A lysine on one of the target's helices sits in the middle of this binding site, with side chains from the antibody's heavy chain gathered around it. The target is a TusA family sulfurtransferase from Thermoprotei, and the binder is an antibody Fv. All structures and binding effects here come from calculation, not experiment.

Target sequence: MCSEEVDLRYTPISCTSHPVVRLRNVIGSLVERGVREVRVFFKAEDIPEDIMKLFLSKHGYLVKESRRLDDGSLMFIARREM

Starting antibody: VH: EVQLQESGAELMKPGASVKISCKATGYTYNDYIMEWIKQRPGHSLEWIGEIYSTGSYIYYNEKVKGKVTFTADASSNTAYMQLSSLTSEDSAVYYCARVGRGKYYWGQGTTLTVSS VL: DIELTQSPATLSVTPGDSVSLSCRASQSVGSNLHWYQQKSHESPRLLIKYISVRDSGIPSRFSGSGSGTDFTLSINSVETEDFGVYFCQQDSGGTPTFGGGTKLDIK

The two are predicted to dock like this:
């Protein structure tokens, strides 16, 4: 079962390109395509961890693992509930 | 599984305030978002806002800013929406909706009538 | 706010007919377009999420399609229990909004 990656760390901040806006657009496509696992890379200053967790849960992706990366950013591994 | 029970119908005068409750029962969990939705007679649905279960985030529709206040009581699994300075435009059915883990649950709706 | 325009306002059909309900958005909503059914004196019920994904327990006669700004809910062989109002809803960014609804009536 393949996982997909979503990297929000390089999204420029603007009214149409904020990381949360890009995440909303991507996550809908992932659900529509039936993707079961996603790896989300993000900066906590852009999207707080608790907000990310609840947003992913809203779309059916439950965070199973969290990692802090060398550059201080975060990666969540989230899976759809069966 | 989760059931949402809203408070009963309200008949109010212009200028008053009202607090509508939404109690969750059944299998409950703490990773959810509570949303509130308004429906005037003969109109579509209007999203009022949301409160995250962590308490860290509350967002109101700009159109209702200053009219609506969300609160919650975790010990009773009850969310509240207060409407202030009521007018006839506030007459509607108000729904609470709980979303989490990809599932949506709706309350039965609370009818609010504001008449002089 | 993103405006959703539904058409027709009312659609009269005989059970067994197949129908399509239209929803157009004032700007792109990506995959964040959902469909609800509301029967008289009931709360809304989610039918289709993310354009085309049926919610749990929704009969296969309901399907969704579309992209960008133009979306369709299709009901293959309408049953008597399907009569009611259908709303589209977007949550692609900013404030979620609903369409004005299409009433599905018996002919």
């Amino acid at each position: 079962m393949c996982s997909e990656e979503v990297d929000l760390r390089y999204t420029p901040i603007s009214c149409t390109s904020h990381p949360v806006v890009r995440l909303r657009n991507v996550i809908g496509s992932l659900v529509e395509r039936g993707v079961r696992e996603v790896r989300v890379f993000f900066k906590a200053e852009d999207i707080p961890e608790d907000i990310m967790k609840l947003f992913l849960s809203k779309h059916g992706y439950l965070v199973k693992e969290s990692r802090r990366l060398d550059d201080g950013s975060l990666m969540f591994i989230a899976r759809r509930e069966m | 599984e989760v059931q949402l029970q809203e408070s009963g119908a309200e008949l109010m005068k212009p200028g008053a305030s009202v607090k509508i409750s939404c109690k969750a029962t059944g299998y409950t969990y703490n990773d959810y978002i509570m949303e509130w939705i308004k429906q005037r007679p003969g109109h579509s649905l209007e999203w009022i806002g949301e409160i995250y279960s962590t308490g860290s985030y509350i967002y109101y529709n700009e159109k209702v800013k200053g009219k609506v206040t969300f609160t919650a009581d975790a010990s009773s699994n009850t969310a509240y929406m207060q409407l202030s300075s009521l007018t006839s435009e506030d007459s509607a059915v108000y729904y609470c909706a709980r979303v989490g883990r990809g599932k949506y649950y709706w309350g039965q709706g609370t009818t609010l009538t504001v008449s002089s | 706010d993103i405006e959703l325009t539904q058409s027709p306002a009312t659609l009269s059909v005989t059970p067994g007919d197949s129908v399509s309900l239209s929803c157009r958005a004032s700007q792109s909503v990506g995959s964040n377009l959902h469909w609800y059914q509301q029967k008289s004196h009931e709360s809304p019920r989610l039918l289709i999420k993310y354009i085309s994904v049926r919610d749990s327990g929704i009969p296969s006669r309901f399907s969704g399609s579309g992209s960008g700004t133009d979306f369709t809910l299709s009901i293959n062989s309408v049953e008597t229990e399907d009569f009611g109002v259908y709303f589209c809803q977007q949550d692609s960014g900013g404030t979620p909004t609903f369409g004005g609804g299409t009433k599905l009536d018996i002919k």

Antibody residues carry H: (heavy) or L: (light) and are numbered sequentially along each chain. Residues without a prefix belong to the target. That central lysine, Lys58, forms a salt bridge with H:Glu35 and rests against H:Ile33 and H:Val99. Each design is compared with the template, the best sequence so far.

## Design 1: Threonine in CDR-H3

What does H:R101T do?

Result: It is predicted to weaken binding greatly. H:Arg101 hydrogen-bonds to Ser57 through its backbone and leans on Leu62. With threonine, the complex cannot be modelled reliably. A short, branched side chain may miss Leu62 or distort the loop.

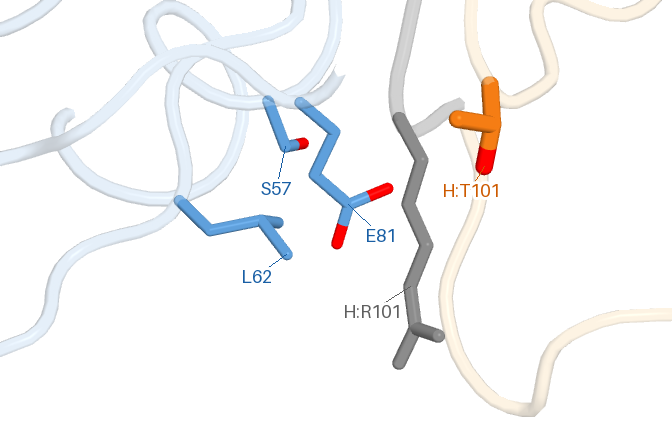
H:R101T near Ser57, Leu62 and Glu81, with the old side chain gray, the new one orange and target residues blue. In every panel, a dashed line is a polar contact in that particular model; some don't hold up in repeat predictions, and the text doesn't count them.

## Design 2: Glycine in CDR-H3

How does H:R101G compare with the template?

Result: This mutation is predicted to be harmful, and the binding geometry is again uncertain. Glycine can make backbone hydrogen bonds but offers Leu62 nothing, suggesting that arginine's side chain matters.

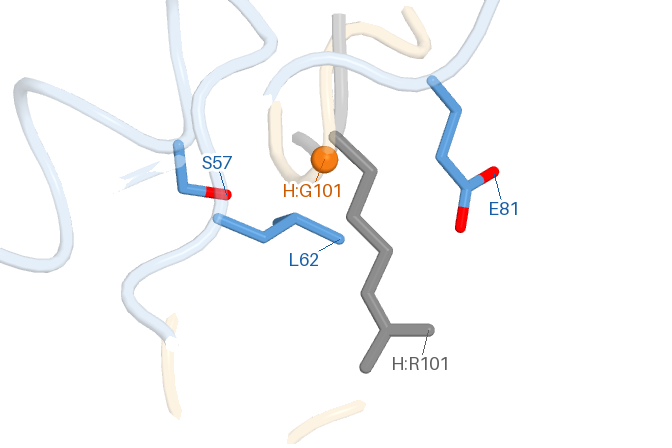
H:R101G with Ser57, Leu62 and Glu81.

## Design 3: A charge in CDR-H1

What happens with H:D31S?

Result: The change is predicted to be harmless, with no gain either. Aspartate only grazes Leu54, Ser57 and Leu62, and serine still brushes the first two, so little seems at stake. The template stays.

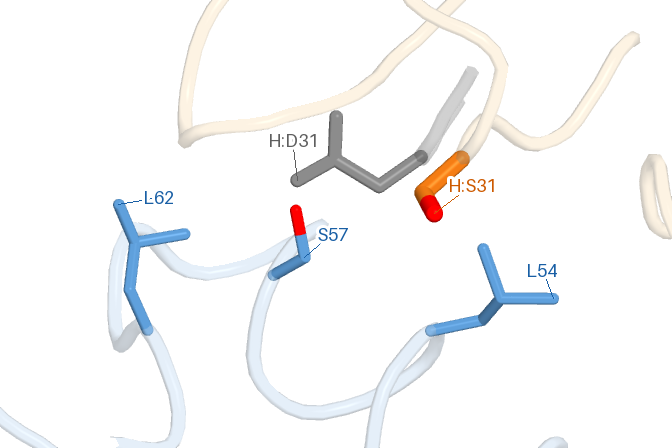
H:D31S beside Leu54, Ser57 and Leu62.

## Design 4: Lysine in CDR-L1

How does L:N32K fare?

Result: Binding is predicted to weaken sharply. L:Asn32 hydrogen-bonds to the backbone of Arg24, and the lysine variant finds no dependable placement. A long, positive side chain may fit poorly where a compact amide sat.

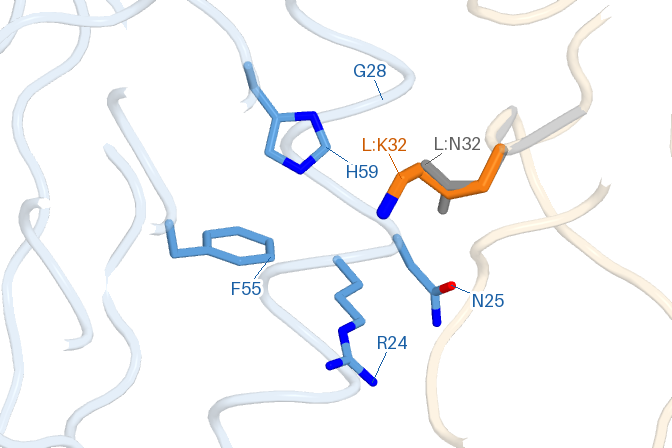
L:N32K laid onto the template's pose, with Arg24, Asn25, Gly28, Phe55 and His59.

## Design 5: Two light-chain glycines

What follows from L:G30Y/L:G94I?

Result: The pair is predicted to strengthen binding and becomes the template. In CDR-L1, L:Tyr30 lies against Asn25, where glycine made no lasting contact. In CDR-L3, L:Ile94 only skims Arg24, as glycine did. New hydrogen bonds join L:Asn32 and L:Ser92 to Asn25, and the L:Gly93 backbone to Arg24. Larger side chains may steady these loops, but the credit cannot be divided.

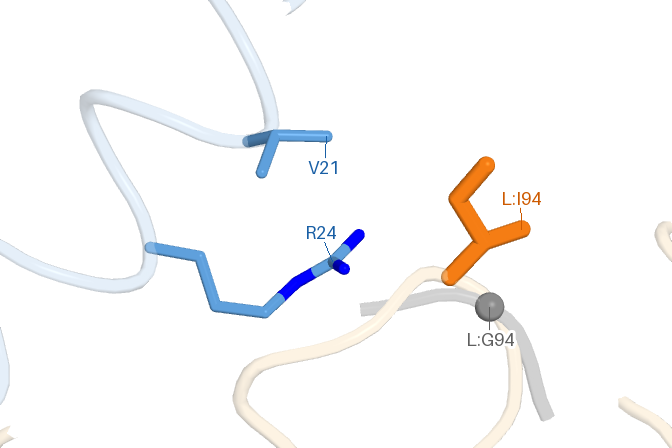
L:G94I near Val21 and Arg24.

## Design 6: Glutamate in CDR-L1

What is the effect of L:Y30E?

Result: It is predicted to be harmful. Glutamate still touches Asn25, but the bond from L:Asn32 to Asn25 disappears. A broad ring probably supports this patch better than a flexible, charged chain.

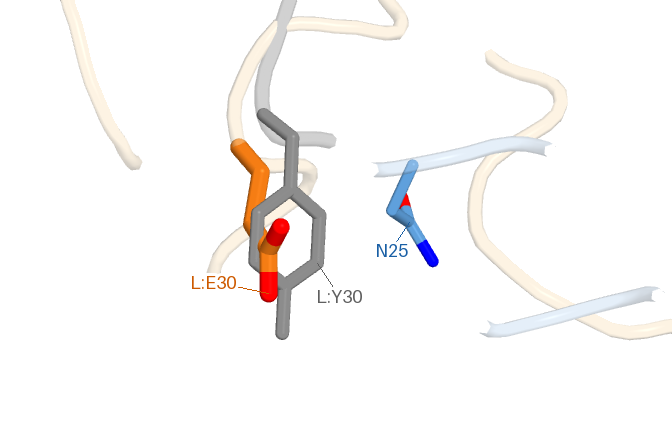
L:Y30E next to Asn25.

## Design 7: Both CDR3 loops

Where does H:R101G/H:Y104T/L:G93S lead?

Result: The combination is predicted to weaken binding. H:Gly101 keeps the backbone bonds to Ser57 but loses Leu62, and H:Thr104 gives up tyrosine's faint contact with Lys58. L:Ser93 preserves the backbone bond to Arg24. Elsewhere, H:Asp31 settles against Leu54 and L:Asn32 releases Asn25. Losing arginine is a plausible cause, given design 2, though the others may contribute.

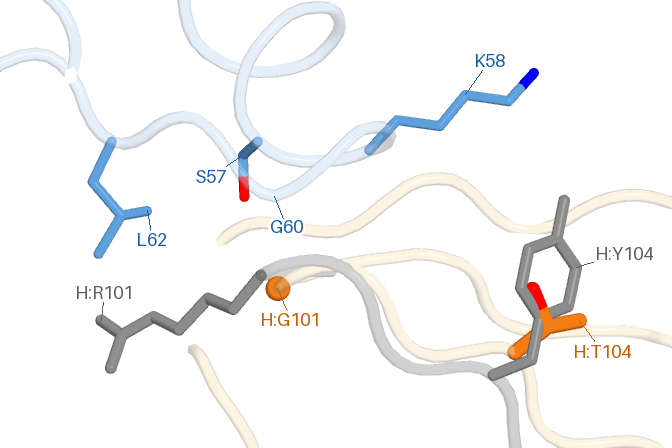
H:R101G/H:Y104T with Ser57, Lys58, Gly60 and Leu62.

## Design 8: Three conservative swaps

How does the interface take L:Y50F/L:S52T/L:D91E?

Result: Together they are predicted to be harmful. In CDR-L2, L:Tyr50 covers Gly28, Val31, Glu32 and His59, and hydrogen-bonds to the histidine. Phenylalanine lacks the hydroxyl and loses both that bond and the Glu32 contact. L:Ile51 also leaves Glu32, which L:Thr52, like serine, hardly reaches. L:Glu91 gains a salt bridge to Lys58 and L:Val53 meets Val31, apparently too little to compensate.

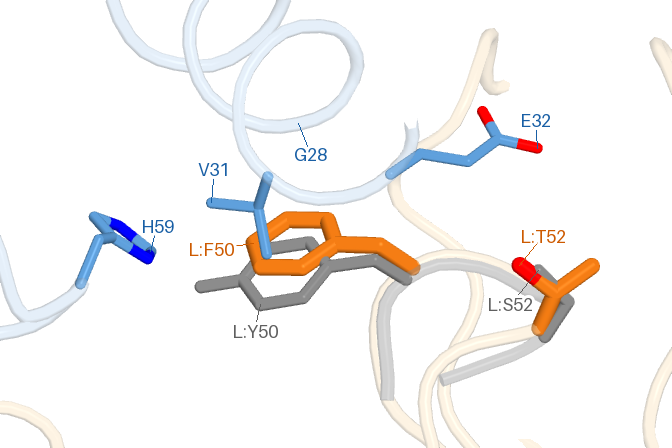
L:Y50F/L:S52T facing Gly28, Val31, Glu32 and His59.

## Design 9: Leucine in CDR-L2

What about L:Y50L alone?

Result: The swap is predicted to be very harmful, and no trustworthy arrangement of the complex emerges. Leucine is hydrophobic but has neither the flat ring nor the hydroxyl. With design 8, this suggests the patch around His59 favors both.

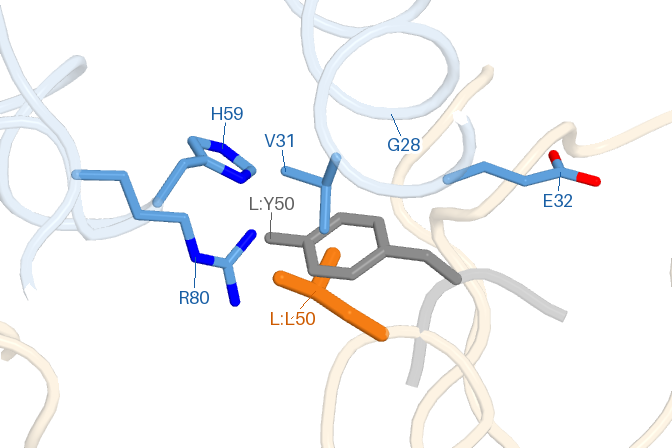
L:Y50L with Gly28, Val31, Glu32, His59 and Arg80.

## Design 10: A longer acid in CDR-L3

What does L:D91E do by itself?

Result: It is predicted to be helpful and joins the template. Aspartate has only glancing contact with Arg24, Lys58 and His59. Glutamate, one methylene longer, forms a salt bridge with Lys58, which seems to outweigh the lost bonds from L:Asn32 to Asn25 and L:Gly93 to Arg24. The trouble in design 8 therefore probably lay in CDR-L2.

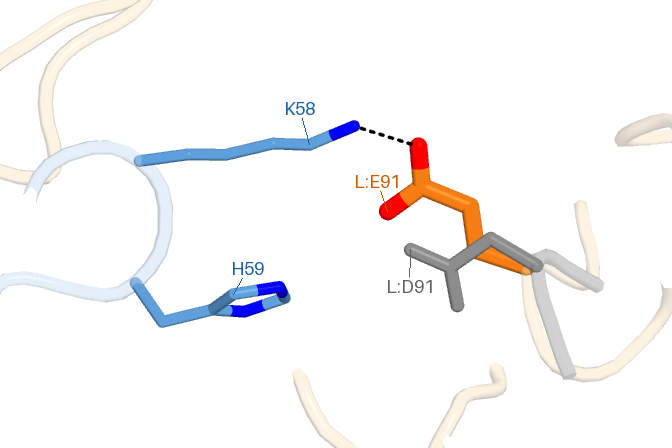
L:D91E near Lys58 and His59.

## Design 11: Larger heavy-chain residues

How does H:S56T/H:V99F turn out?

Result: These mutations are predicted to weaken binding severely. In CDR-H2, threonine brushes Ile51 as serine did. In CDR-H3, phenylalanine contacts Lys58 as valine did, and L:Gly93 regains its bond to Arg24. The contacts do not explain the drop. Crowding around Lys58 is possible, but neither mutation is tested alone.

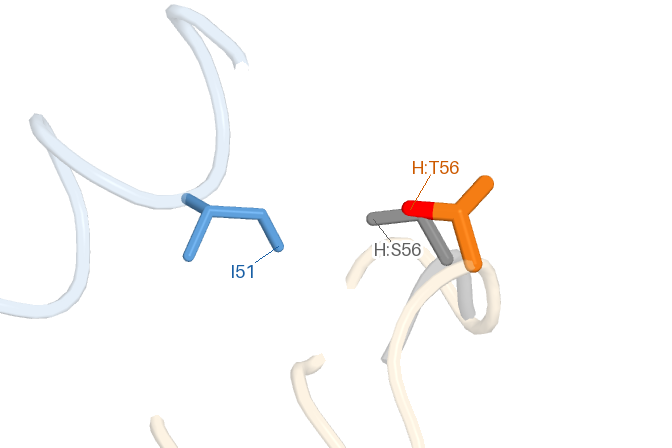
H:S56T beside Ile51.

## Design 12: Changes in three loops

What comes of H:G100I/L:Y30G/L:S92R?

Result: The set is predicted to be strongly harmful. H:Ile100 loses glycine's light touch on Ser57, neighboring H:Arg101 drops one backbone bond to that serine, and L:Gly30 abandons Asn25. L:Arg92 keeps serine's hydrogen bond to Asn25 and also lies against it. Salt bridges appear from H:Glu50 to Lys58 and H:Arg101 to Glu81, and L:Gly93 bonds to Arg24. Those gains may be outweighed by a disturbed CDR-H3 and the missing tyrosine.

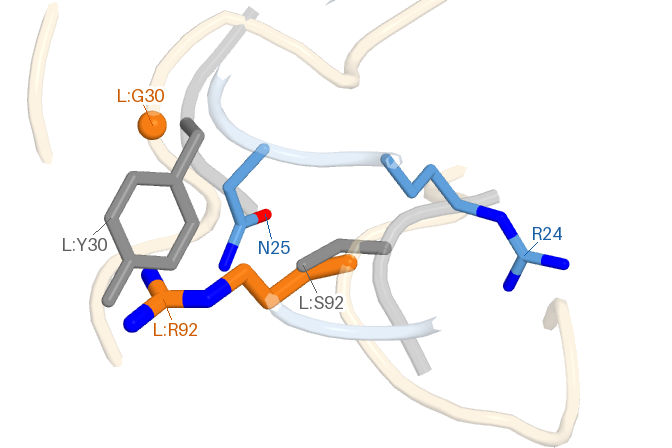
L:S92R/L:Y30G with Arg24 and Asn25.

## Design 13: Asparagine in CDR-H2

What changes with H:Y52N?

Result: Binding is predicted to weaken. Tyrosine spans Ile51 and Leu54, while asparagine reaches only Leu54. H:Ile33 shifts from Lys58 to Phe55, and H:Asp31 now touches and hydrogen-bonds to Ser57. This hydrophobic patch appears to prefer a large ring over a small polar group.

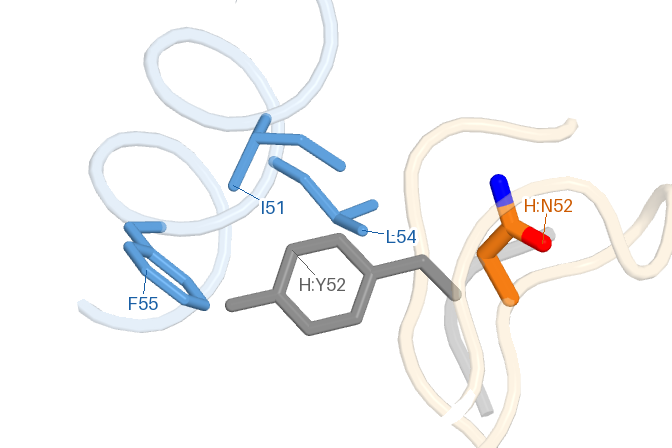
H:Y52N facing Ile51, Leu54 and Phe55.

## Design 14: CDR-H1 and CDR-L2

How does H:D31G/L:S52K compare?

Result: The pair is predicted to leave binding about the same, so the template stays. Glycine grazes Leu54 as aspartate did. L:Lys52 rests on Glu32, which serine scarcely reached, but forms no salt bridge. H:Arg101 pairs with Glu81, L:Asn32 bonds to Asn25, and L:Glu91 makes a backbone bond with Arg24. Why these additions bring no benefit is unclear.

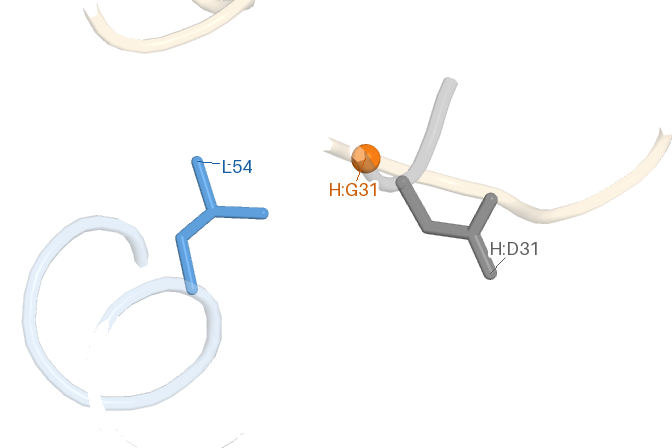
H:D31G near Leu54.

## Design 15: CDR-H3 and CDR-L2

What is the outcome of H:G100A/L:S52K/L:V53I?

Result: The trio is predicted to strengthen binding and is kept. L:Ile53 nestles against Val31, which valine only skimmed, and L:Lys52 again meets Glu32. H:Ala100 stays at the edge of Ser57, like glycine. Salt bridges form from H:Asp31 to Lys53 and H:Arg101 to Glu81, and H:Tyr104 hydrogen-bonds to Lys58. Isoleucine's reach and a stiffer CDR-H3 could both help, but no mutation is isolated.

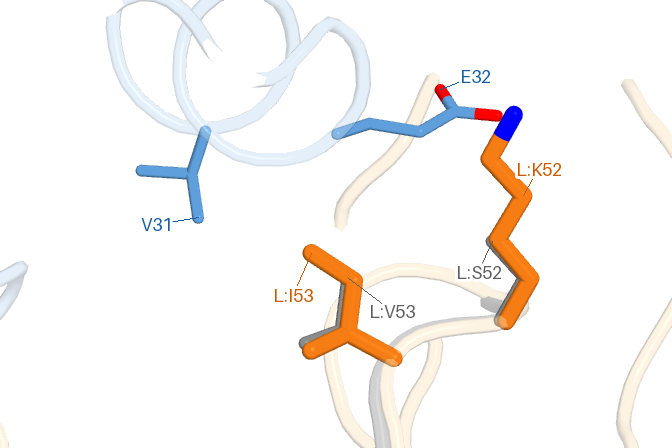
L:V53I/L:S52K with Val31 and Glu32.

## What this target wants

Design 15 is the best overall, carrying H:G100A/L:G30Y/L:S52K/L:V53I/L:D91E/L:G94I. Its interface is modelled with confidence, and it is predicted to bind far more strongly than the starting antibody.

Final antibody: VH: EVQLQESGAELMKPGASVKISCKATGYTYNDYIMEWIKQRPGHSLEWIGEIYSTGSYIYYNEKVKGKVTFTADASSNTAYMQLSSLTSEDSAVYYCARVARGKYYWGQGTTLTVSS VL: DIELTQSPATLSVTPGDSVSLSCRASQSVYSNLHWYQQKSHESPRLLIKYIKIRDSGIPSRFSGSGSGTDFTLSINSVETEDFGVYFCQQESGITPTFGGGTKLDIK

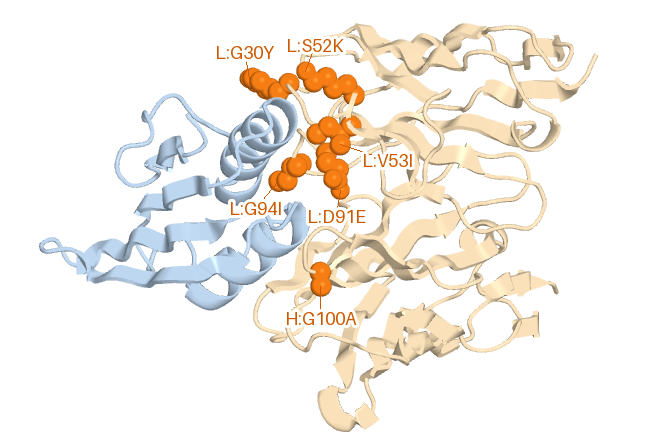
The final complex, with the target pale blue, the antibody pale orange and side chains that differ from the start as orange spheres.

The predictions favor acids long enough to reach Lys58, with L:Glu91 joining H:Glu35. They favor tyrosine at L:50 for Val31, Glu32 and His59, at H:52 for Ile51 and Leu54, and at L:30 for Asn25. H:Arg101 suits Leu62 and Glu81 while its backbone holds Ser57, and compact L:Asn32 suits Arg24 and Asn25. Isoleucines at L:53 and L:94 cover Val31 and Val21 in the final model, though both arrived with other mutations. H:31 appears tolerant of small residues.

The predictions argue against shortening H:Arg101, replacing those tyrosines or putting lysine at L:32. Bulk at H:99 and H:100 is also suspect, although it was tested only in combinations.